Side-chain changes in a minibinder against the phosphohistidine phosphatase SixA

Target, SixA from Ahrensia sp. R2A130: MTMKTLFILRHAKSSWAQPGVADIERPLNGRGRKQCEMLQSWMQQQGIAPARVVASISARTRETVARIAPALGEASIDYVEAIYAGSVDTYLSEIWATKVESLLLVGHNPTCDELVRYLATPGSLEATTLAVQGYPTSALSILKFDGAWSALGRSSAELTNFVTAKSLETT

Starting binder, 77 residues: MDRPLTEREQRVLRLILDRMVRDDPSLAFFRRYAEGGPTIGSLREFAAEVRANRRARRHSDLARALFLIVERRAAAQ

The two are predicted to dock like this:
């Protein structure tokens, strides 16, 4: 089997901007911590354990990764400065360099939204859901594709799941 | 062919309706399309009415996309 899996996660909800706190240092808020708890529980139930994690260096993404760590098992985790302010091309560069069968990328909007819309084959209920509601905090996309990571491009992966905190609250 | 929408299909229809009404509360009457067990036929009518309504027209691509997805899914069964 040559099927590869790409997970795209937008960091959980962060605190509001505060005097004296740089954007990169804004932490998760209470809602964001709850989002992480629901997400990691769901990931464990589904048996989701990516082999590699690439995440932004921001406090809110580091905390998101730390709080979902029970689901991540023995994944290698790399914090990459370029992901903090990166474009879709920046995210793709990290994706194309992947050497294992599964990657979780933890990043920011609008880039998470733009990236998944770019990669996903059209014509699914999941792609339509994304188009309607956007990419809220803690949303997780699961994309599956055949072939080399370096061949991943426009409409080249199947969006098999688009999971939001709201969708998890109704289970 | 006038099969009912599945639960997943109905969920997406409700998301579209929620966005339409959030953008313009005067469009709330469109929620009738999510009531009474929507079917492929009623979804076709929904997409047509959205395209025809000057205030709703900016949502016509989403409404049409859902209809085409549902139609294709039904043909594959």
């Amino acid at each position: 089997m040559t099927m590869k899996t790409l997970f795209i996660l937008r960091h959980a909800k962060s605190s509001w901007a505060q005097p004296g706190v740089a954007d990169i240092e804004r932490p998760l808020n209470g809602r964001g911590r709850k989002q992480c708890e629901m997400l990691q529980s769901w990931m464990q139930q589904q048996g989701i354990a990516p082999a590699r994690v690439v995440a932004s260096i921001s406090a809110r993404t580091r905390e998101t990764v730390a709080r979902i760590a029970p689901a991540l098992g023995e994944a290698s985790i790399d914090y990459v400065e370029a992901i903090y302010a990166g474009s879709v091309d920046t995210y793709l560069s990290e994706i194309w360099a992947t050497k294992v069968e599964s990657l979780l990328l933890v990043g920011h909007n609008p880039t998470c939204d733009e990236l998944v819309r770019y990669l996903a084959t059209p014509g699914s209920l999941e792609a339509t859901t994304l188009a309607v509601q956007g990419y809220p905090t803690s949303a997780l996309s699961i994309l599956k594709f055949d072939g080399a990571w370096s061949a991943l491009g426009r409409s080249s992966a199947e969006l098999t799941n688009f999971v939001t905190a709201k969708s998890l609250e109704t289970t | 062919m006038d099969r009912p929408l599945t639960e997943r299909e109905q969920r997406v229809l409700r998301l579209i309706l929620d966005r339409m009404v959030r953008d313009d509360p005067s469009l709330a009457f469109f929620r009738r399309y999510a009531e009474g067990g929507p079917t492929i036929g009623s979804l076709r009518e929904f997409a047509a009415e959205v395209r025809a309504n000057r205030r709703a027209r900016r949502h016509s691509d989403l409404a049409r996309a859902l209809f085409l997805i549902v139609e294709r899914r039904a043909a594959a069964q």

All structures and binding outcomes described here were computed, and none was measured experimentally.

Variant 1. R19M was made in helix 1 of the starting binder, which served as the first reference. R19 had formed a hydrogen bond to the backbone of target V132. Predicted affinity fell sharply, and the change was dropped. M19 rested against V132 but could not donate a hydrogen bond, while binder I16 lost contact with V132 and binder L62 with target A131. Removing the polar link probably loosened the surrounding packing.

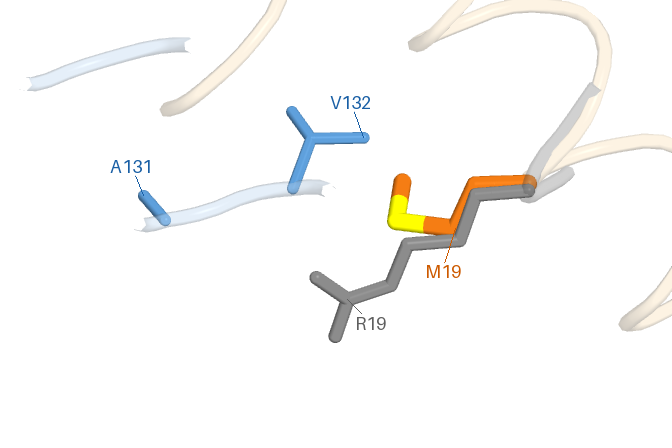
R19M near target A131 and V132, with the old side chain in gray, the new one in orange and target residues in blue. The close-ups each come from a single predicted structure, whose polar contacts are dashed; the discussion ignores those that don't recur across predictions.

Variant 2. L62A and I69V shortened side chains in helix 4, where L62 had contacted target A131 and V132, and I69 had covered target G123, S124 and L125. The binder ended up weaker than the reference in the prediction, and neither change was kept. A62 only grazed V132, V69 retained the isoleucine's partners, and binder V12 lost target T128. Reduced hydrophobic coverage at position 62 was a plausible cause, although the changes were not tested separately.

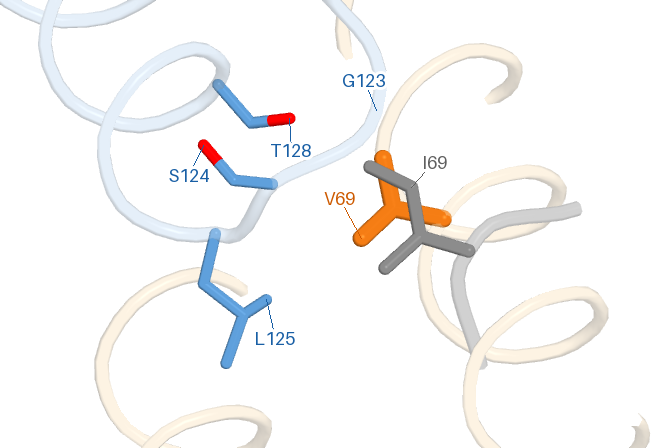
I69V beside target G123, S124, L125 and T128.

Variant 3. I16V trimmed a helix 1 side chain that had lain against target V132. Here the change lowered predicted binding and was discarded. V16 scarcely reached V132, and binder L62 lost target A131. Valine is only one carbon smaller than isoleucine, but that extra reach appeared to matter.

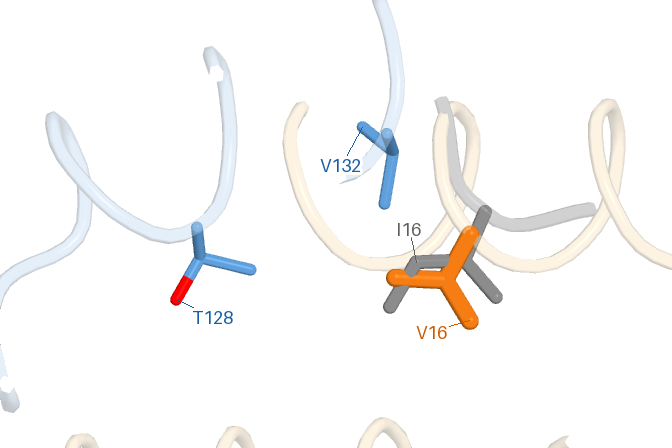
I16V near target T128 and V132.

Variant 4. R19V was combined with I69F and R73Q in helix 4. R19 had bonded to the backbone of target V132, I69 had covered target G123 through L125, and R73 had leaned on L125. The combination was expected to reduce affinity greatly and was set aside. No reliable bound arrangement emerged, so new contacts could not be assigned. Valine could not replace the arginine's hydrogen bond, but the other changes may also have contributed.

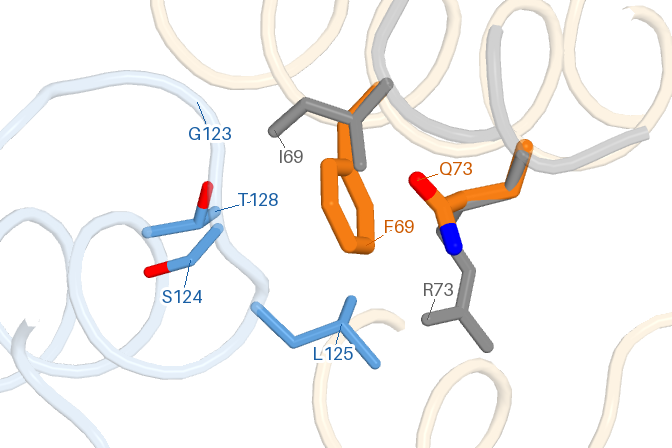
I69F and R73Q near target G123, S124, L125 and T128.

Variant 5. R8N, E9S and R19V were made together. R8, in the loop before helix 1, had formed a salt bridge with target E126, and both R8 and E9 had touched target L125. R19 had bonded to the backbone of target V132. With these changes in place, the binder was predicted to bind far worse, and the reference stood. Its position on the target was uncertain. Shorter, uncharged residues may have weakened both ends of the helix 1 contact surface.

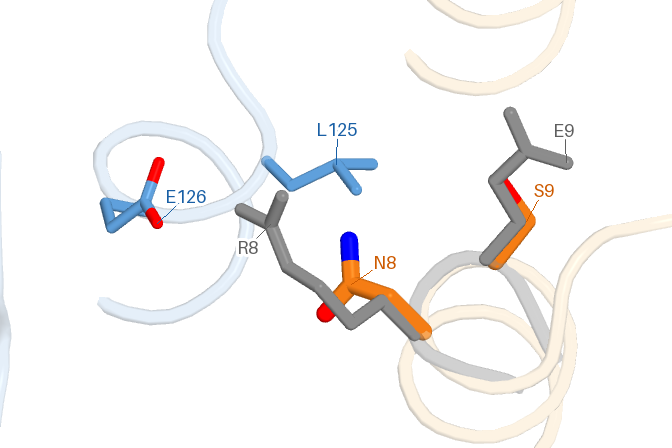
R8N and E9S near target L125 and E126, with the variant laid onto the earlier design's pose.

Variant 6. L62F and I69M replaced the helix 4 residues facing target A131 and V132, and target G123 through L125, respectively. This binder was modelled as binding more weakly than the reference and was not retained. F62 kept the leucine's partners, while M69 kept the isoleucine's and also reached target T128. The contacts did not explain the decline.

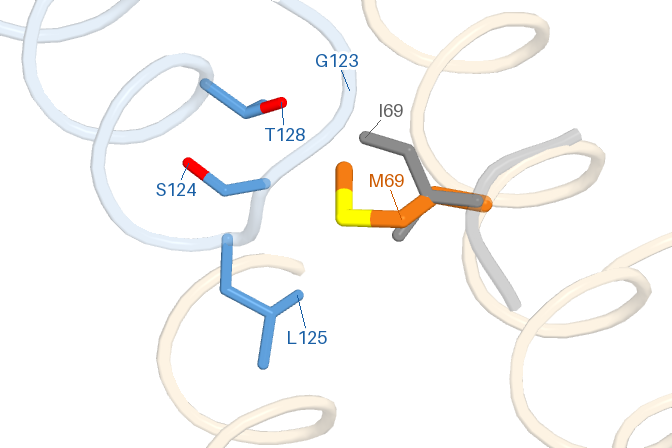
I69M beside target G123, S124, L125 and T128.

Variant 7. I16Q, R19Y and L62E altered the binder residues around target V132. I16 and L62 had packed against it, L62 had also touched target A131, and R19 had bonded to the V132 backbone. Predicted affinity dropped far below that of the reference, and the changes were abandoned. The complex could not be modelled with confidence. Polar glutamine and charged glutamate were probably poor partners for this nonpolar patch, though their effects could not be separated from that of R19Y.

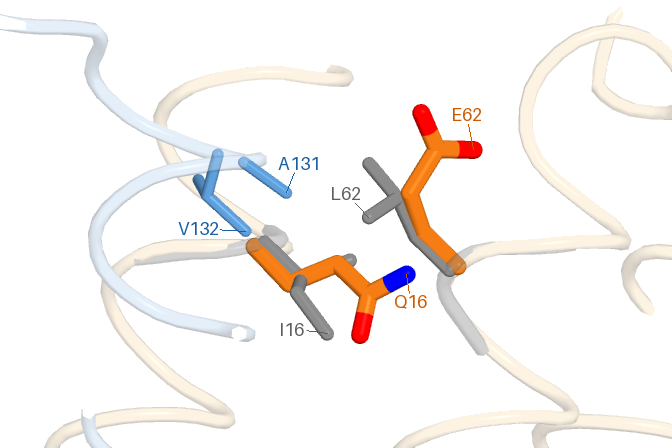
L62E and I16Q near target A131 and V132, with the variant laid onto the earlier design's pose.

Variant 8. E9T was made in helix 1, where E9 had rested on target L125. The substitution gave a weaker predicted binder and was not carried forward. T9 made only marginal contact with L125, and binder I16 lost target V132. The unbranched stem of glutamate may have suited this site better than a short side chain branched next to the backbone.

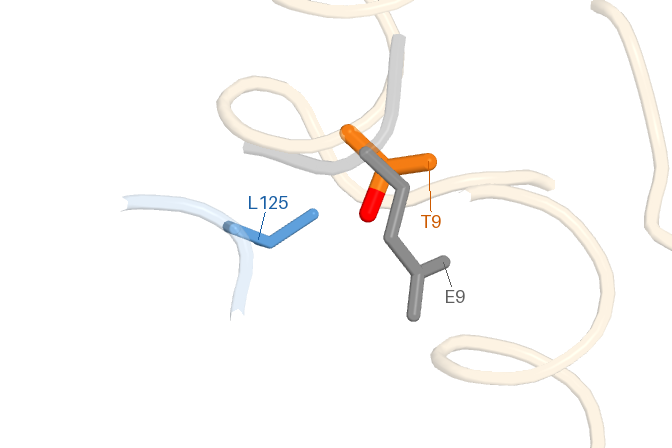
E9T beside target L125.

Variant 9. R8Y, R19E and R73Y replaced arginines of the binder. R8 had paired with target E126, R8 and R73 had touched target L125, and R19 had bonded to the backbone of target V132. Together the changes lowered computed binding, leaving the reference in place. Both tyrosines contacted L125, and Y8 also packed against E126 and formed a hydrogen bond to it, while E19 hardly met V132. Loss of the salt bridge, the backbone bond or both could have accounted for the decline.

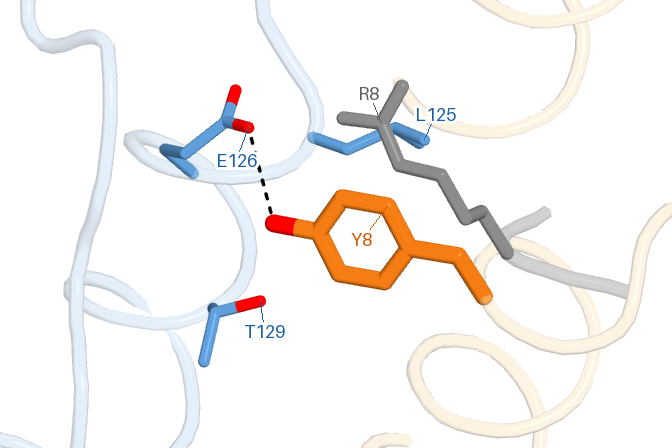
R8Y near target L125, E126 and T129.

Variant 10. L62W enlarged the helix 4 residue that had contacted target A131 and V132. It was expected to raise affinity, and this variant became the reference. W62 had the same partners as the leucine, so its broad indole ring may simply have covered them more fully. Aromatic character was no guarantee, since phenylalanine here had fared worse when paired with I69M.

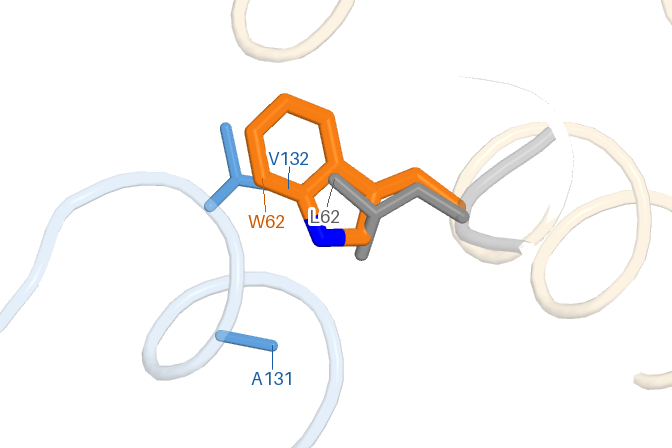
L62W beside target A131 and V132.

Variant 11. R11P and I69V were added to the L62W binder. R11, in helix 1, had made no persistent target contact, while I69 had covered target G123 through L125. With the pair in place, the binder was predicted to bind better, and both were carried into the reference. P11 stayed off the interface and V69 kept the same partners. Binder L15 gained target V132, whereas binder V12 lost target L125 and T128. Proline restricts the backbone and may have shifted helix 1, but neither change could be credited alone, and I69V had also been part of the weaker variant 2.

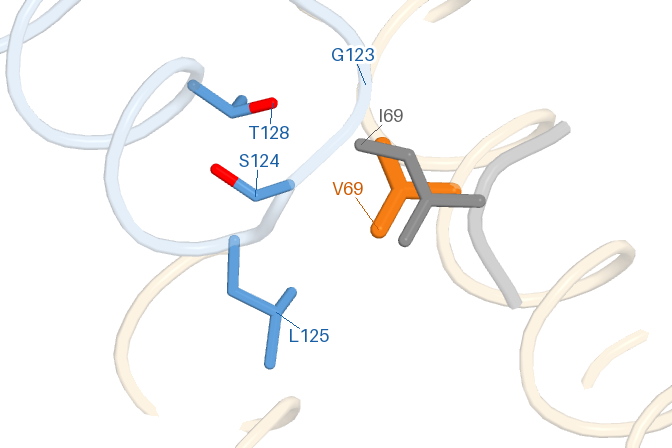
I69V near target G123, S124, L125 and T128.

Variant 12. L15M and I16L in helix 1 were combined with R72G in helix 4. L15 had contacted target T129, V132 and Q133, I16 had touched V132, and R72 had formed a hydrogen bond to the backbone of target G123. This binder was computed to bind much more weakly than the reference and was discarded. No dependable binding mode was found. Glycine removed the bonding side chain and tends to destabilize helices, while the other changes may have disturbed the fit around V132.

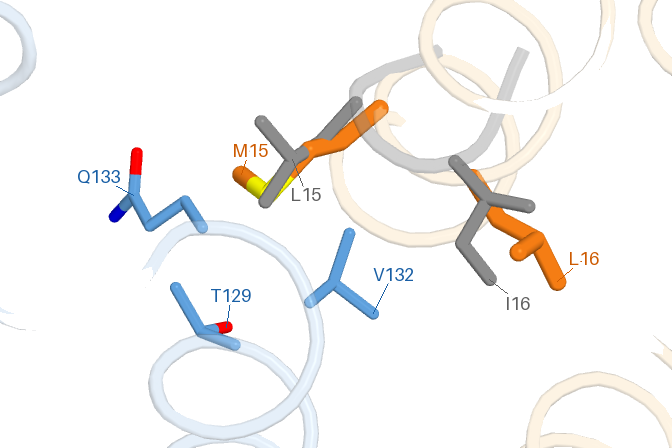
L15M and I16L near target T129, V132 and Q133.

Variant 13. F29P in helix 2, I40V in helix 3 and A65M in helix 4 were introduced together. F29 and I40 had lacked lasting target contacts, and A65 had only brushed target T128. Predicted affinity rose, and all three changes entered the reference. M65 packed against target T128 and A131, binder V12 regained T128, and P29 and V40 remained off the interface. Methionine probably filled space that alanine had left open, although indirect effects of the other changes could not be excluded.

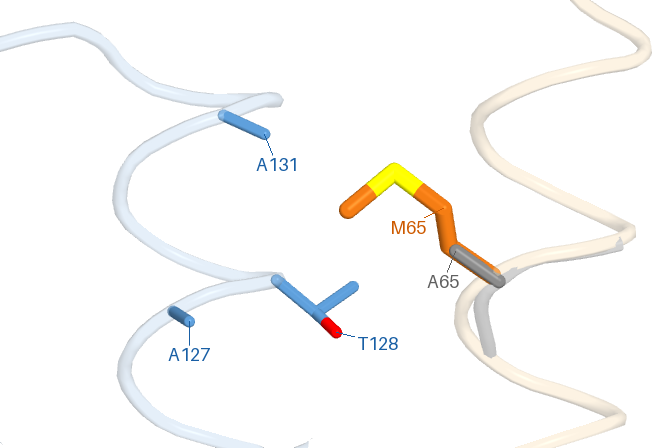
A65M near target A127, T128 and A131.

Variant 14. L15I and R73L changed the binder residues that had contacted target T129, V132 and Q133, and target L125, respectively. The binder ended up far weaker in the prediction, and neither change was kept. I15 retained V132 and Q133 but lost T129, while L73 still touched L125. The different branching of isoleucine may have spoiled the fit, though the loss of arginine's length and charge could also have mattered.

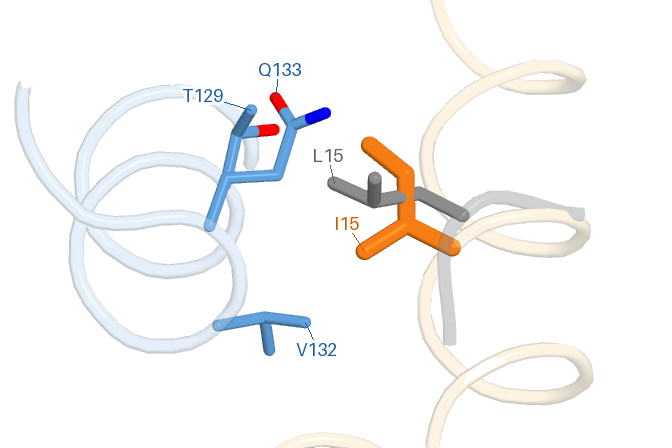
L15I near target T129, V132 and Q133.

Variant 15. E9I placed a hydrophobic residue in helix 1 where glutamate had touched target L125. It lowered predicted binding markedly and was dropped. I9 still contacted L125, but binder L15 lost target T129 and binder R73 lost L125. Binder W62 regained target A131, and binder R72 formed a hydrogen bond to the backbone of target P122. These scattered shifts suggested that the binder had settled differently. Like threonine, isoleucine branches next to the backbone and lacks a negative charge, and either feature may have been unfavorable.

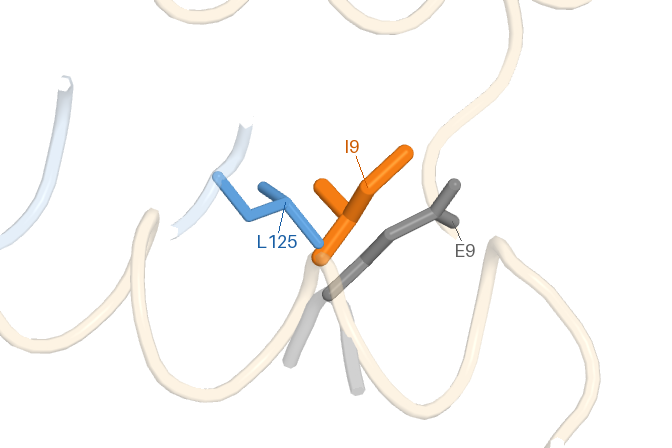
E9I beside target L125.

The best design was variant 13, which carried R11P, F29P, I40V, L62W, A65M and I69V. Its interface was modelled with confidence, and its predicted binding was far better than that of the starting binder.

Final sequence: MDRPLTEREQPVLRLILDRMVRDDPSLAPFRRYAEGGPTVGSLREFAAEVRANRRARRHSDWARMLFLVVERRAAAQ

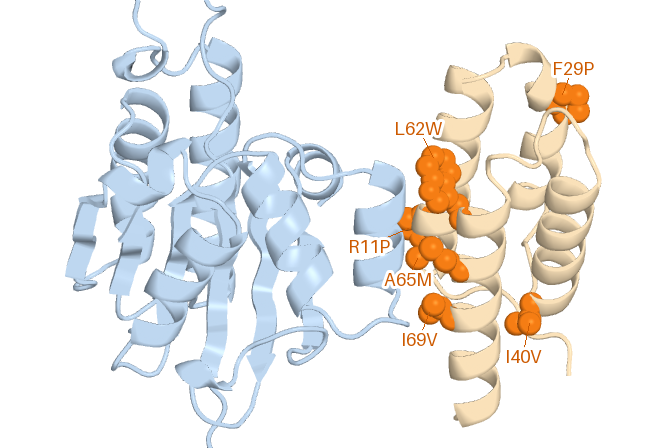
The final complex, with the target in pale blue, the binder in pale orange and the side chains that differ from the start as orange spheres.

Overall, the predictions favored largely hydrophobic packing by binder helices 1 and 4 along target G123 through Q133. Around target V132, they favored leucine at binder position 15, isoleucine at 16, tryptophan at 62 and arginine at 19, although R19 ended with a packing contact in place of its original hydrogen bond. Tryptophan was the only gain traced to a single change. Target T128 was met by binder V12 and M65, with the methionine extending to A131. Near target L125, the preferred binder had long charged residues at 8, 9 and 73, with R8 forming a salt bridge to E126, and a compact valine at 69 against the G123–S124 loop.

The predictions argued against replacing binder R19, shortening I16 or putting threonine or isoleucine at position 9. Less directly, because they were tested only in combinations, they also argued against small or charged residues at 62, a polar residue at 16, and replacement of R8, L15, R72 or R73.